# Shaping a minibinder against ubiquitin-conjugating enzyme E2-17 kDa

The target, ubiquitin-conjugating enzyme E2-17 kDa: MSTPARRRLMRDFKRLQEDPPTGVSGAPTDNNIMIWNAVIFGPHDTPFEDGTFKLTIEFTEEYPNKPPTVRFVSKVFHPNVYADGGICLDILQNRWSPTYDVSAILTSIQSLLSDPNPNSPANSTAAQLYKENRREYEKRVKACVEQSFID

The starting design, a 67-residue minibinder: QEDDIDEEFRELLMKAYRRLRRIVRKLPKRAKRADSPRDKRKFRRLIEYLRELMREVKRMIDEIARQ

Backbone model:
């Protein structure tokens, strides 16, 4: 009863454990390889620095032909993160490729924290502040960082 | 067979568990040397997260063993 998606996820998990990218981690949860918890640590030299941001990743049997659903559980103030934790990122949508694995997904999201795309806003307030009042943007982000140390 | 796949997954989980345990054992020494309260919180948070991850991995190992 192993499926291609489940076998691929075992390979993704193996790579993540044996060759972990800096500042990301994840594992299956709920005794179900199709549902993962993950964490992304805020990149150095960004307002997200030192933040500990939790995510969920939900796969379907169409993985890796279709992307998983990835959502922040932690509160994140970012131009490309929706209020419900959803993420506006092209590789999770129309630029998905079956060659991306969980490690690549997590590192791409970490890079998005460093380099917002203000032209595809999921959070218009964050996008506006990022463009027009970077100091206030960073203040709001740093509040999220402090909250991540609690939950 | 399903038994072969379950055994492969269990072995992968065991490897992950051993690696995580090794990391968690080193982190308190690094946290002790951290200079700032913020860095100490960061290391403590990381240790707590990794311990939780180890518990989840251990639960999955045990569940496969009961089959």
């Amino acid at each position: 009863m192993s499926t291609p998606a489940r076998r691929r996820l075992m390979r993704d998990f193996k790579r993540l454990q044996e060759d972990p990218p800096t500042g990301v981690s994840g594992a299956p949860t709920d005794n179900n390889i199709m549902i993962w918890n993950a964490v992304i640590f805020g990149p150095h030299d960004t307002p997200f620095e030192d933040g500990t941001f939790k995510l969920t990743i939900e796969f379907t049997e169409e993985y890796p032909n279709k992307p998983p659903t990835v959502r922040f559980v932690s509160k994140v103030f970012h131009p490309n993160v929706y209020a419900d934790g959803g993420i506006c990122l092209d590789i999770l949508q129309n630029r998905w490729s079956p060659t991306y694995d969980v490690s690549a997904i997590l590192t791409s999201i970490q890079s998005l924290l460093s380099d917002p795309n203000p032209n595809s806003p999921a959070n218009s307030t964050a996008a506006q502040l990022y463009k027009e009042n970077r100091r206030e943007y960073e203040k709001r982000v740093k509040a999220c960082v402090e909250q991540s140390f609690i939950d | 067979q399903e038994d072969d796949i379950d055994e492969e997954f269990r072995e992968l989980l065991m490897k992950a568990y051993r690696r995580l345990r090794r990391i968690v054992r080193k982190l308190p020494k690094r946290a002790k040397r951290a200079d700032s309260p913020r860095d100490k919180r960061k290391f403590r948070r990381l240790i707590e997260y990794l311990r939780e991850l180890m518990r989840e991995v251990k639960r999955m190992i045990d569940e496969i063993a009961r089959q």

The site spanned the target's helix around Phe13, strands bearing Ser25, Phe41 and Thr52, nearby loops, and the end of the chain around Phe149. Every structure and binding effect described here was computed, not measured.

## Trial 1: K32A

We began with K32A in the binder's first helix. The starting design had no reliable placement on the target, so Lys32 had no known partners. Predicted affinity stayed about level, the placement remained uncertain, and we kept the start.

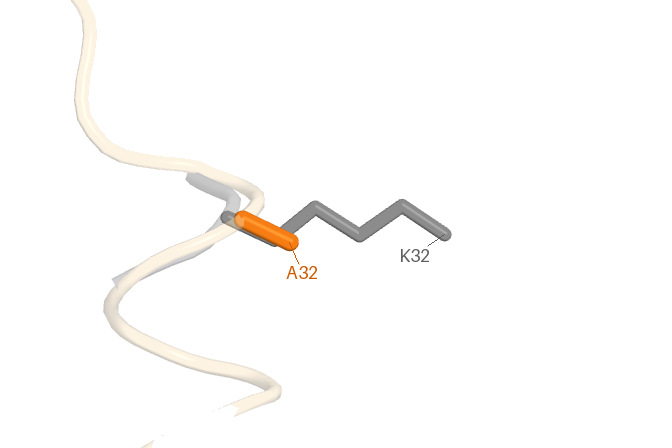
K32A, with the old binder overlaid on the new pose and no target residue in range; close-ups show old side chains in gray, new ones in orange and target residues in blue. These views use one predicted model apiece and draw its polar contacts as dashes; the description keeps to bonds found in a majority of the models.

## Trial 2: E2L

E2L made the binder's Glu2, also without assignable contacts, hydrophobic. Computed binding hardly moved. The binder still had no settled position, and the mutation was dropped.

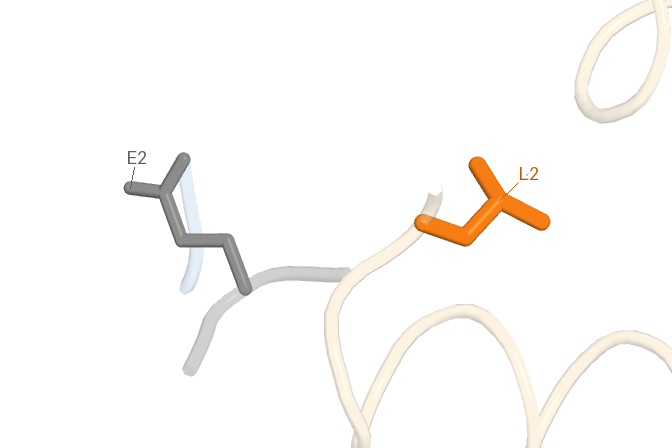
E2L, with the old binder superimposed on the new pose and no target residue nearby.

## Trial 3: E8R+E63G

Next, E8R+E63G removed an acid from each binder helix, neither with known partners. The pair underperformed in silico and was discarded. Glycine can destabilize a helix, but without a trustworthy pose the cause remained open.

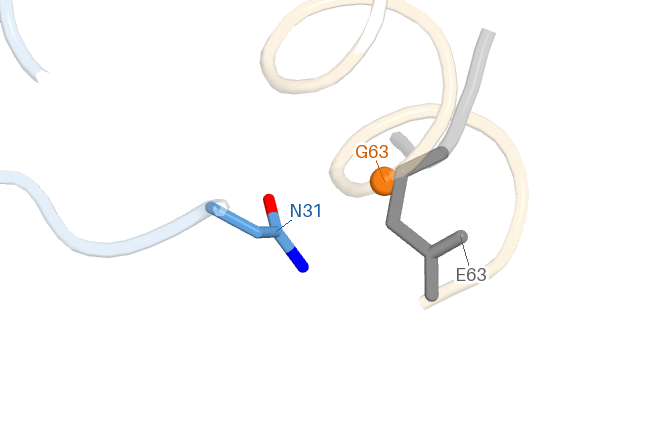
E63G beside the target's Asn31.

## Trial 4: E2H

E2H returned to the binder's unplaced Glu2. The result was on a par by the score, so the start remained the running best. Like leucine, histidine left the docking unresolved.

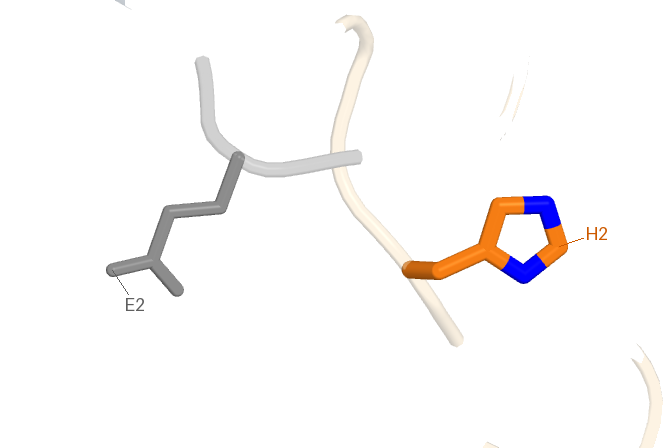
E2H, with the old binder laid over the new pose and no target residue close enough to draw.

## Trial 5: L46Q

L46Q put an amide in the second helix, where the binder's Leu46 had no established contacts. Predicted affinity increased, and this became the running best. A definite pose emerged, with Gln46 against the target's Phe41 and Thr52. Glutamine probably suited this partly polar patch because it offers both a carbon stem and a hydrogen-bonding tip.

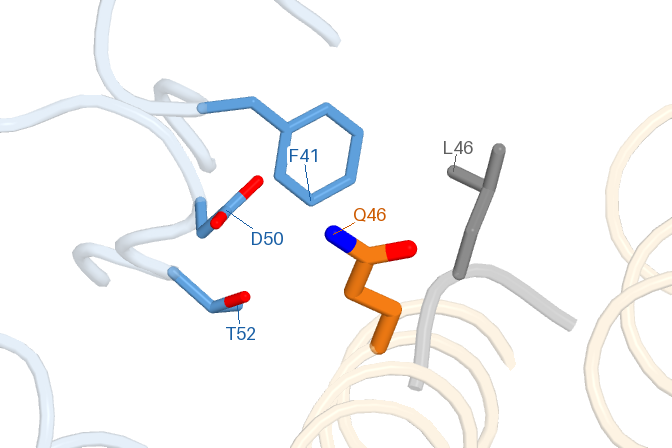
L46Q with the target's Phe41, Asp50 and Thr52.

## Trial 6: E56R

The binder's Glu56 hydrogen-bonded to the target's Thr29 and lay near the like-charged Asp30. E56R reversed its charge. Computed binding went down sharply, and we set the mutation aside. The pose became uncertain again. Despite the complementary charge, arginine may have been too long to fit beside this loop.

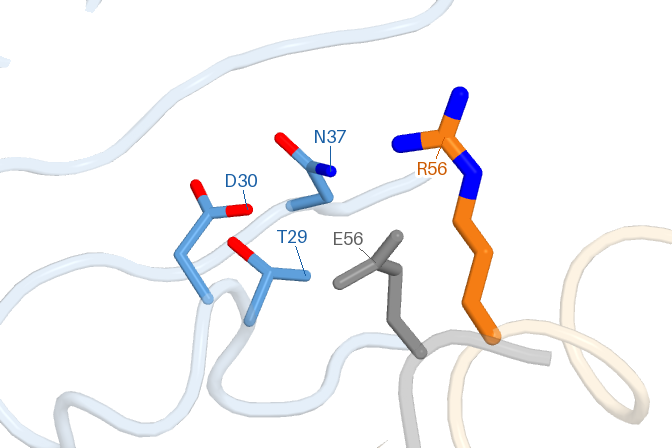
E56R near the target's Thr29, Asp30 and Asn37.

## Trial 7: E8D

E8D shortened the binder's Glu8, which rested on the target's Met10. The modelled interaction was essentially unchanged, and Glu8 stayed. Asp8 only grazed Met10, while the binder's Glu2 reached the target's Met1. Close contact at position 8 seemed dispensable.

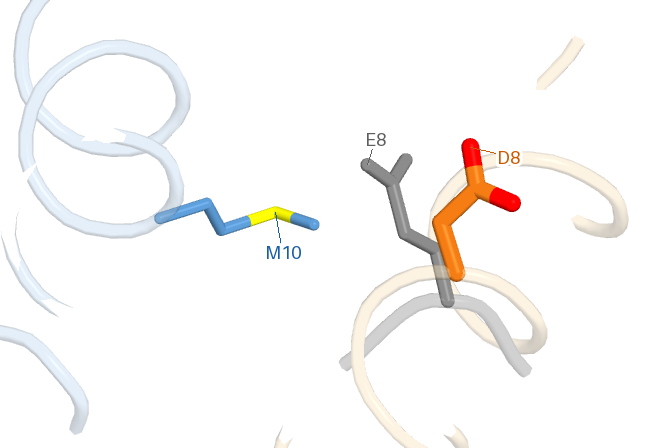
E8D next to the target's Met10.

## Trial 8: E63Q

E63Q neutralized the binder's Glu63, which lay against the target's Asn31. Predicted affinity held steady, as did the running best. Gln63 added a hydrogen bond to Asn31, but the binder's Tyr49 lost touch with the target's Val39, perhaps cancelling any benefit.

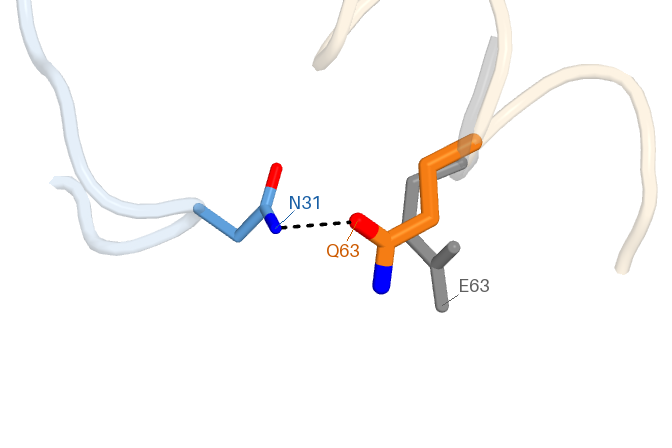
E63Q alongside the target's Asn31.

## Trial 9: L53F+M60Q

L53F+M60Q changed two residues in the second helix. The binder's Leu53 touched the target's Asn37, and its Met60 touched the target's Pro28, Thr29 and Asn31. The modelled interaction got much stronger, and both mutations were carried forward.

Phe53 spread across the target's Ser25, Gly26, Ala27, Asn37, Ala38 and Val39. Small side chains leave a strand surface open, which plausibly suited a flat ring. Gln60 hydrogen-bonded to the backbone of Pro28 and Asn31, where an amide can satisfy exposed polar groups.

Elsewhere, the binder's Gln46 gained a hydrogen bond to the target's Thr52, and the backbone of its Ala16 gained one to the target's Gln17, while some first-helix packing was lost. Neither mutation was tested alone, so the credit belonged to the pair.

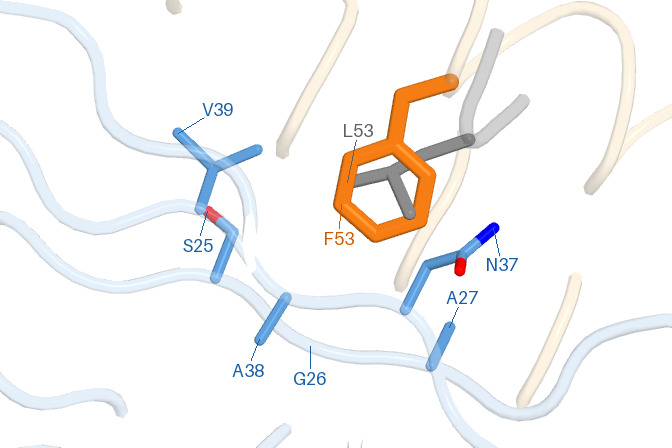
L53F over the target's Ser25, Gly26, Ala27, Asn37, Ala38 and Val39.

## Trial 10: L13M

The binder's Leu13 leaned on the target's Phe13, and L13M made it more flexible. Computed binding was about the same, so leucine stayed. Met13 kept the contact, suggesting that either hydrophobic chain served. New contacts from the binder's Phe9 and Arg38 to the target's Ile33 and Phe149, respectively, brought no evident gain.

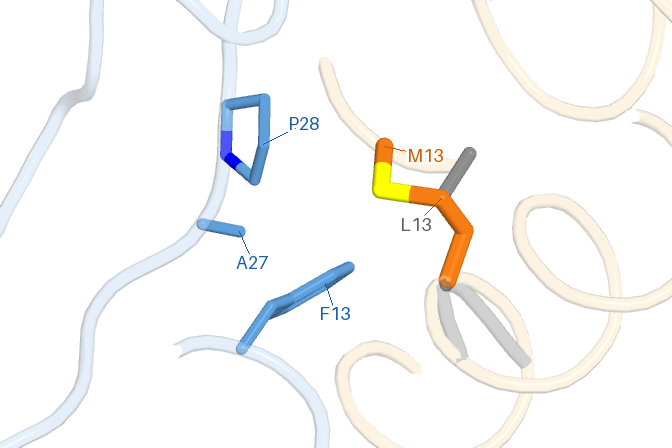
L13M among the target's Phe13, Ala27 and Pro28.

## Trial 11: A65R

A65R added a charge at the binder's Ala65, which had no persistent partner on the target. The variant tied with the running best in silico and was not kept. Arg65 found no partner either, as expected away from the interface.

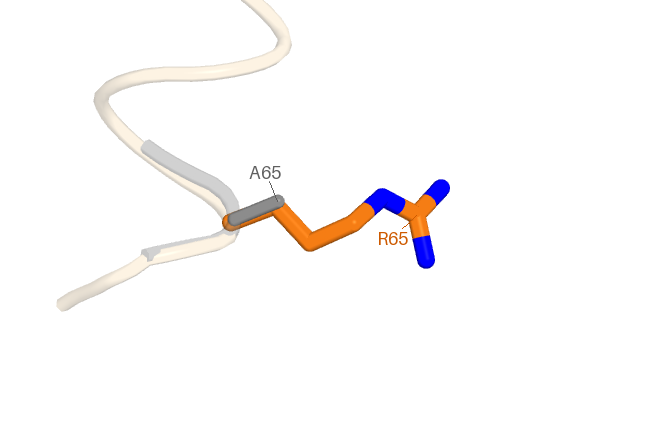
A65R, with no target residue near enough to show.

## Trial 12: R19K+Y49E

R19K+Y49E altered both helices. The binder's Arg19 lay on the target's Pro20 and hydrogen-bonded to Ser25 and the backbone of Pro21 and Val24. The binder's Tyr49 rested on the target's Thr52 and Lys54.

Predicted affinity decreased steeply, and the pair was rejected. No dependable pose survived. Lysine lacks arginine's broad array of hydrogen-bond donors and glutamate lacks tyrosine's ring, so either loss could have mattered.

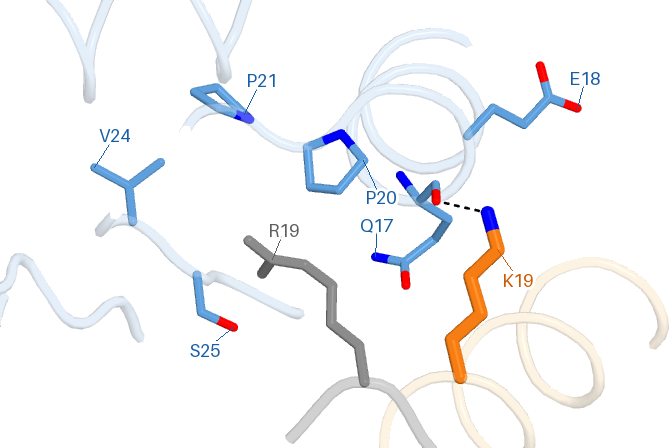
R19K with the target's Gln17, Glu18, Pro20, Pro21, Val24 and Ser25.

## Trial 13: E8I+F53Q

E8I+F53Q replaced the binder's Glu8, on the target's Met10, and its Phe53, on the strands around Gly26 and Ala38. This design was far inferior by the score and went no further. Its placement was uncertain. Losing the ring seemed the likelier cause, since position 8 had tolerated aspartate, though isoleucine was never tested alone.

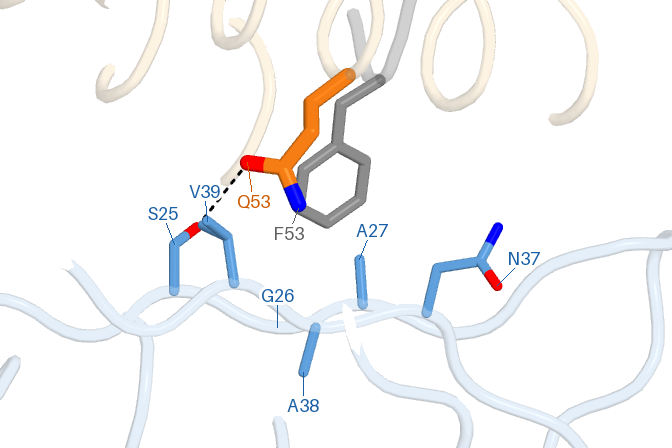
F53Q facing the target's Ser25, Gly26, Ala27, Asn37, Ala38 and Val39.

## Trial 14: E56S

E56S shrank the binder's Glu56, which now hydrogen-bonded to both the target's Thr29 and the backbone of Asp30, still close to that residue's negative charge. Computed binding showed no real change, and Glu56 remained.

Ser56 kept the Thr29 bond, and the binder's Lys15 gained a salt bridge to the target's Glu18. Set beside arginine, this suggested that fit and bonding to Thr29 mattered more than charge.

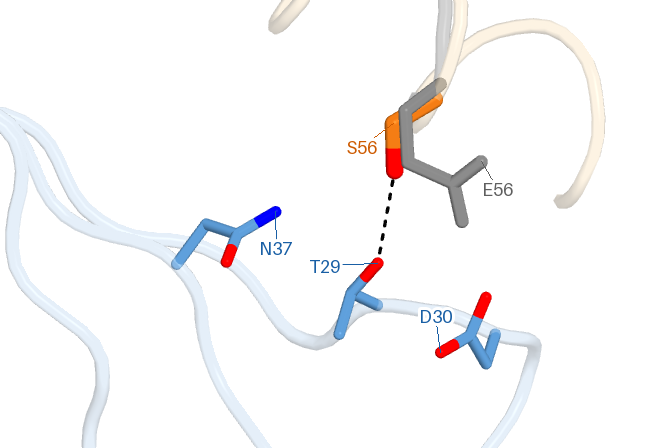
E56S by the target's Thr29, Asp30 and Asn37.

## Trial 15: I23E

The binder's Ile23 sat against the target's Phe41, and I23E made it acidic. The modelled interaction got much weaker, so we retained isoleucine. Glu23 scarcely reached the ring. The likely cost was lost hydrophobic packing, plus a charge in a nonpolar setting.

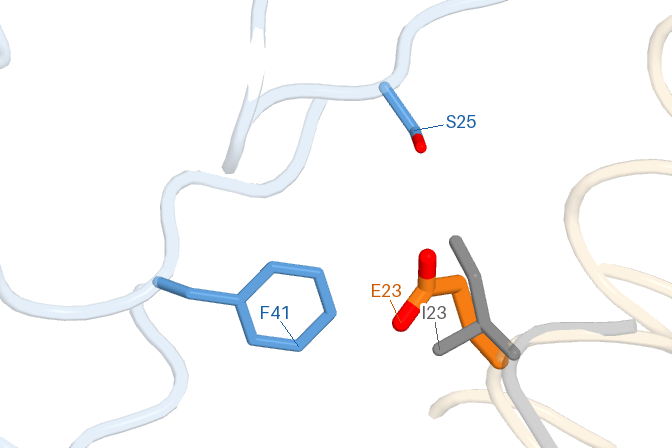
I23E near the target's Ser25 and Phe41.

## Trial 16: E52D

E52D shortened the binder's Glu52, which formed a salt bridge with the target's Lys54. Predicted affinity was little affected, and the running best stood. Asp52 made no lasting contact, while the binder's Arg45 settled against the target's Asp151. The bridge apparently contributed little, or the new contact compensated.

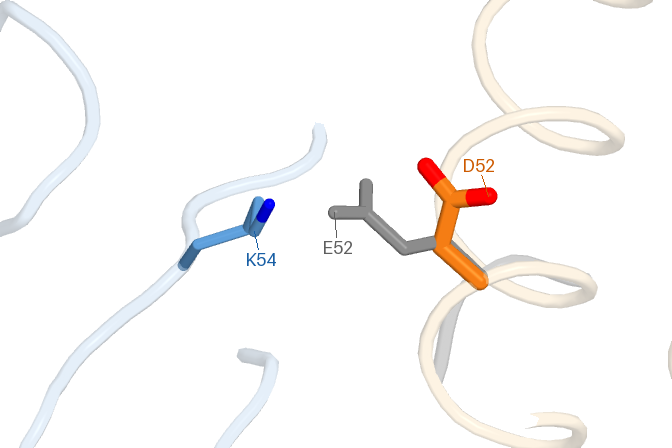
E52D opposite the target's Lys54.

## Trial 17: F9L+E56H

F9L+E56H changed the binder's Phe9, which touched the target's Met10, Phe13 and Pro28, and its Glu56, bonded to the target's Thr29 and Asp30. Computed binding went down, and neither mutation was kept. Leu9 no longer reached Pro28, while His56 only brushed Thr29 and Asn37. Reduced packing, missing hydrogen bonds or both could have been responsible.

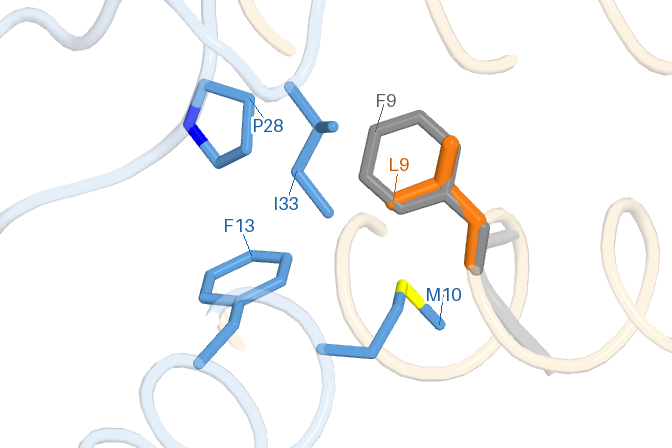
F9L amid the target's Met10, Phe13, Pro28 and Ile33.

## Trial 18: K42S+Q46W

K42S+Q46W changed neighbors on the second helix. The binder's Lys42 formed a salt bridge with the target's Asp50 and touched Phe149. The binder's Gln46 hydrogen-bonded to the target's Thr52 and the Asp50 backbone. The variant underperformed badly in silico and was dropped.

Ser42 still touched Phe149 and Trp46 touched Thr52, but their polar links were gone. The binder's Leu50 also left the target's Phe41, and its Glu52 lost the bridge to Lys54. Tryptophan's bulk may have shifted the helix, though the two mutations could not be separated.

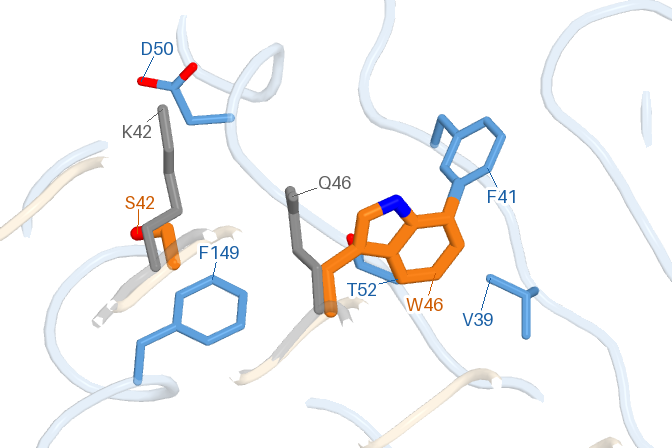
Q46W and K42S with the target's Val39, Phe41, Asp50, Thr52 and Phe149.

## Trial 19: R19K+Y49A

R19K+Y49A revisited the binder's Arg19, bonded to the target's Pro21, Val24 and Ser25, and its Tyr49, lying on the target's Thr52 and Lys54. Predicted affinity decreased greatly, leaving the running best in place.

Lys19 merely skimmed the target's Leu16, Gln17 and Pro20, and Ala49 hardly reached Thr52 and Lys54. The hydrogen bonds from the binder's Ala16 to Gln17 and Gln46 to Thr52 also disappeared. Both R19K variants had removed the tyrosine too, so lysine's own effect stayed unknown.

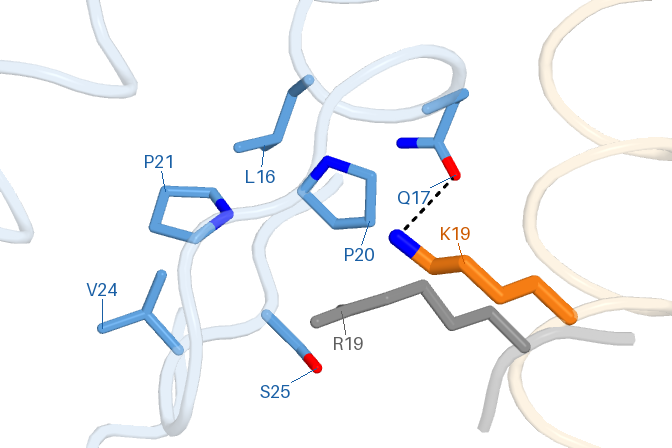
R19K beside the target's Leu16, Gln17, Pro20, Pro21, Val24 and Ser25.

## What this target wants

The best design came from trial 9 and carried L46Q+L53F+M60Q. It was far superior to the start by the score, with a confidently predicted interface.

Its sequence: QEDDIDEEFRELLMKAYRRLRRIVRKLPKRAKRADSPRDKRKFRRQIEYLREFMREVKRQIDEIARQ

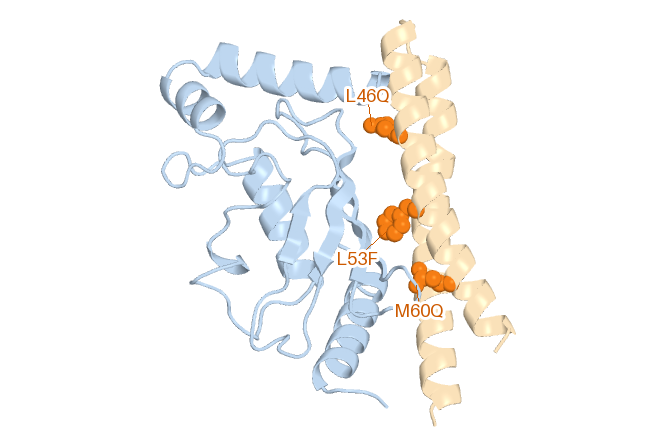
The final complex, with the target in pale blue, the binder in pale orange and side chains that differ from the start as orange spheres.

The predictions favored a hydrophobic center with hydrogen bonds around it. Single mutations supported glutamine at binder position 46, by the target's Asp50 and Thr52, and a nonpolar side chain at 23, against Phe41. Paired mutations pointed to an aromatic ring at 53 over the open strands and an amide at 60 for the loop backbone. They also favored keeping the binder's Arg19, Tyr49, Lys42 and, less firmly, Phe9, without establishing their separate contributions.

Position 56 accepted glutamate or serine, both bonding to the target's Thr29, and position 13 accepted leucine or methionine. The substitutions tried singly at 2, 8, 32, 52, 63 and 65 made little difference. The predictions argued against an acid at 23, arginine at 56, and combinations that removed the rings at 49 or 53 or the polar links from 42 and 46.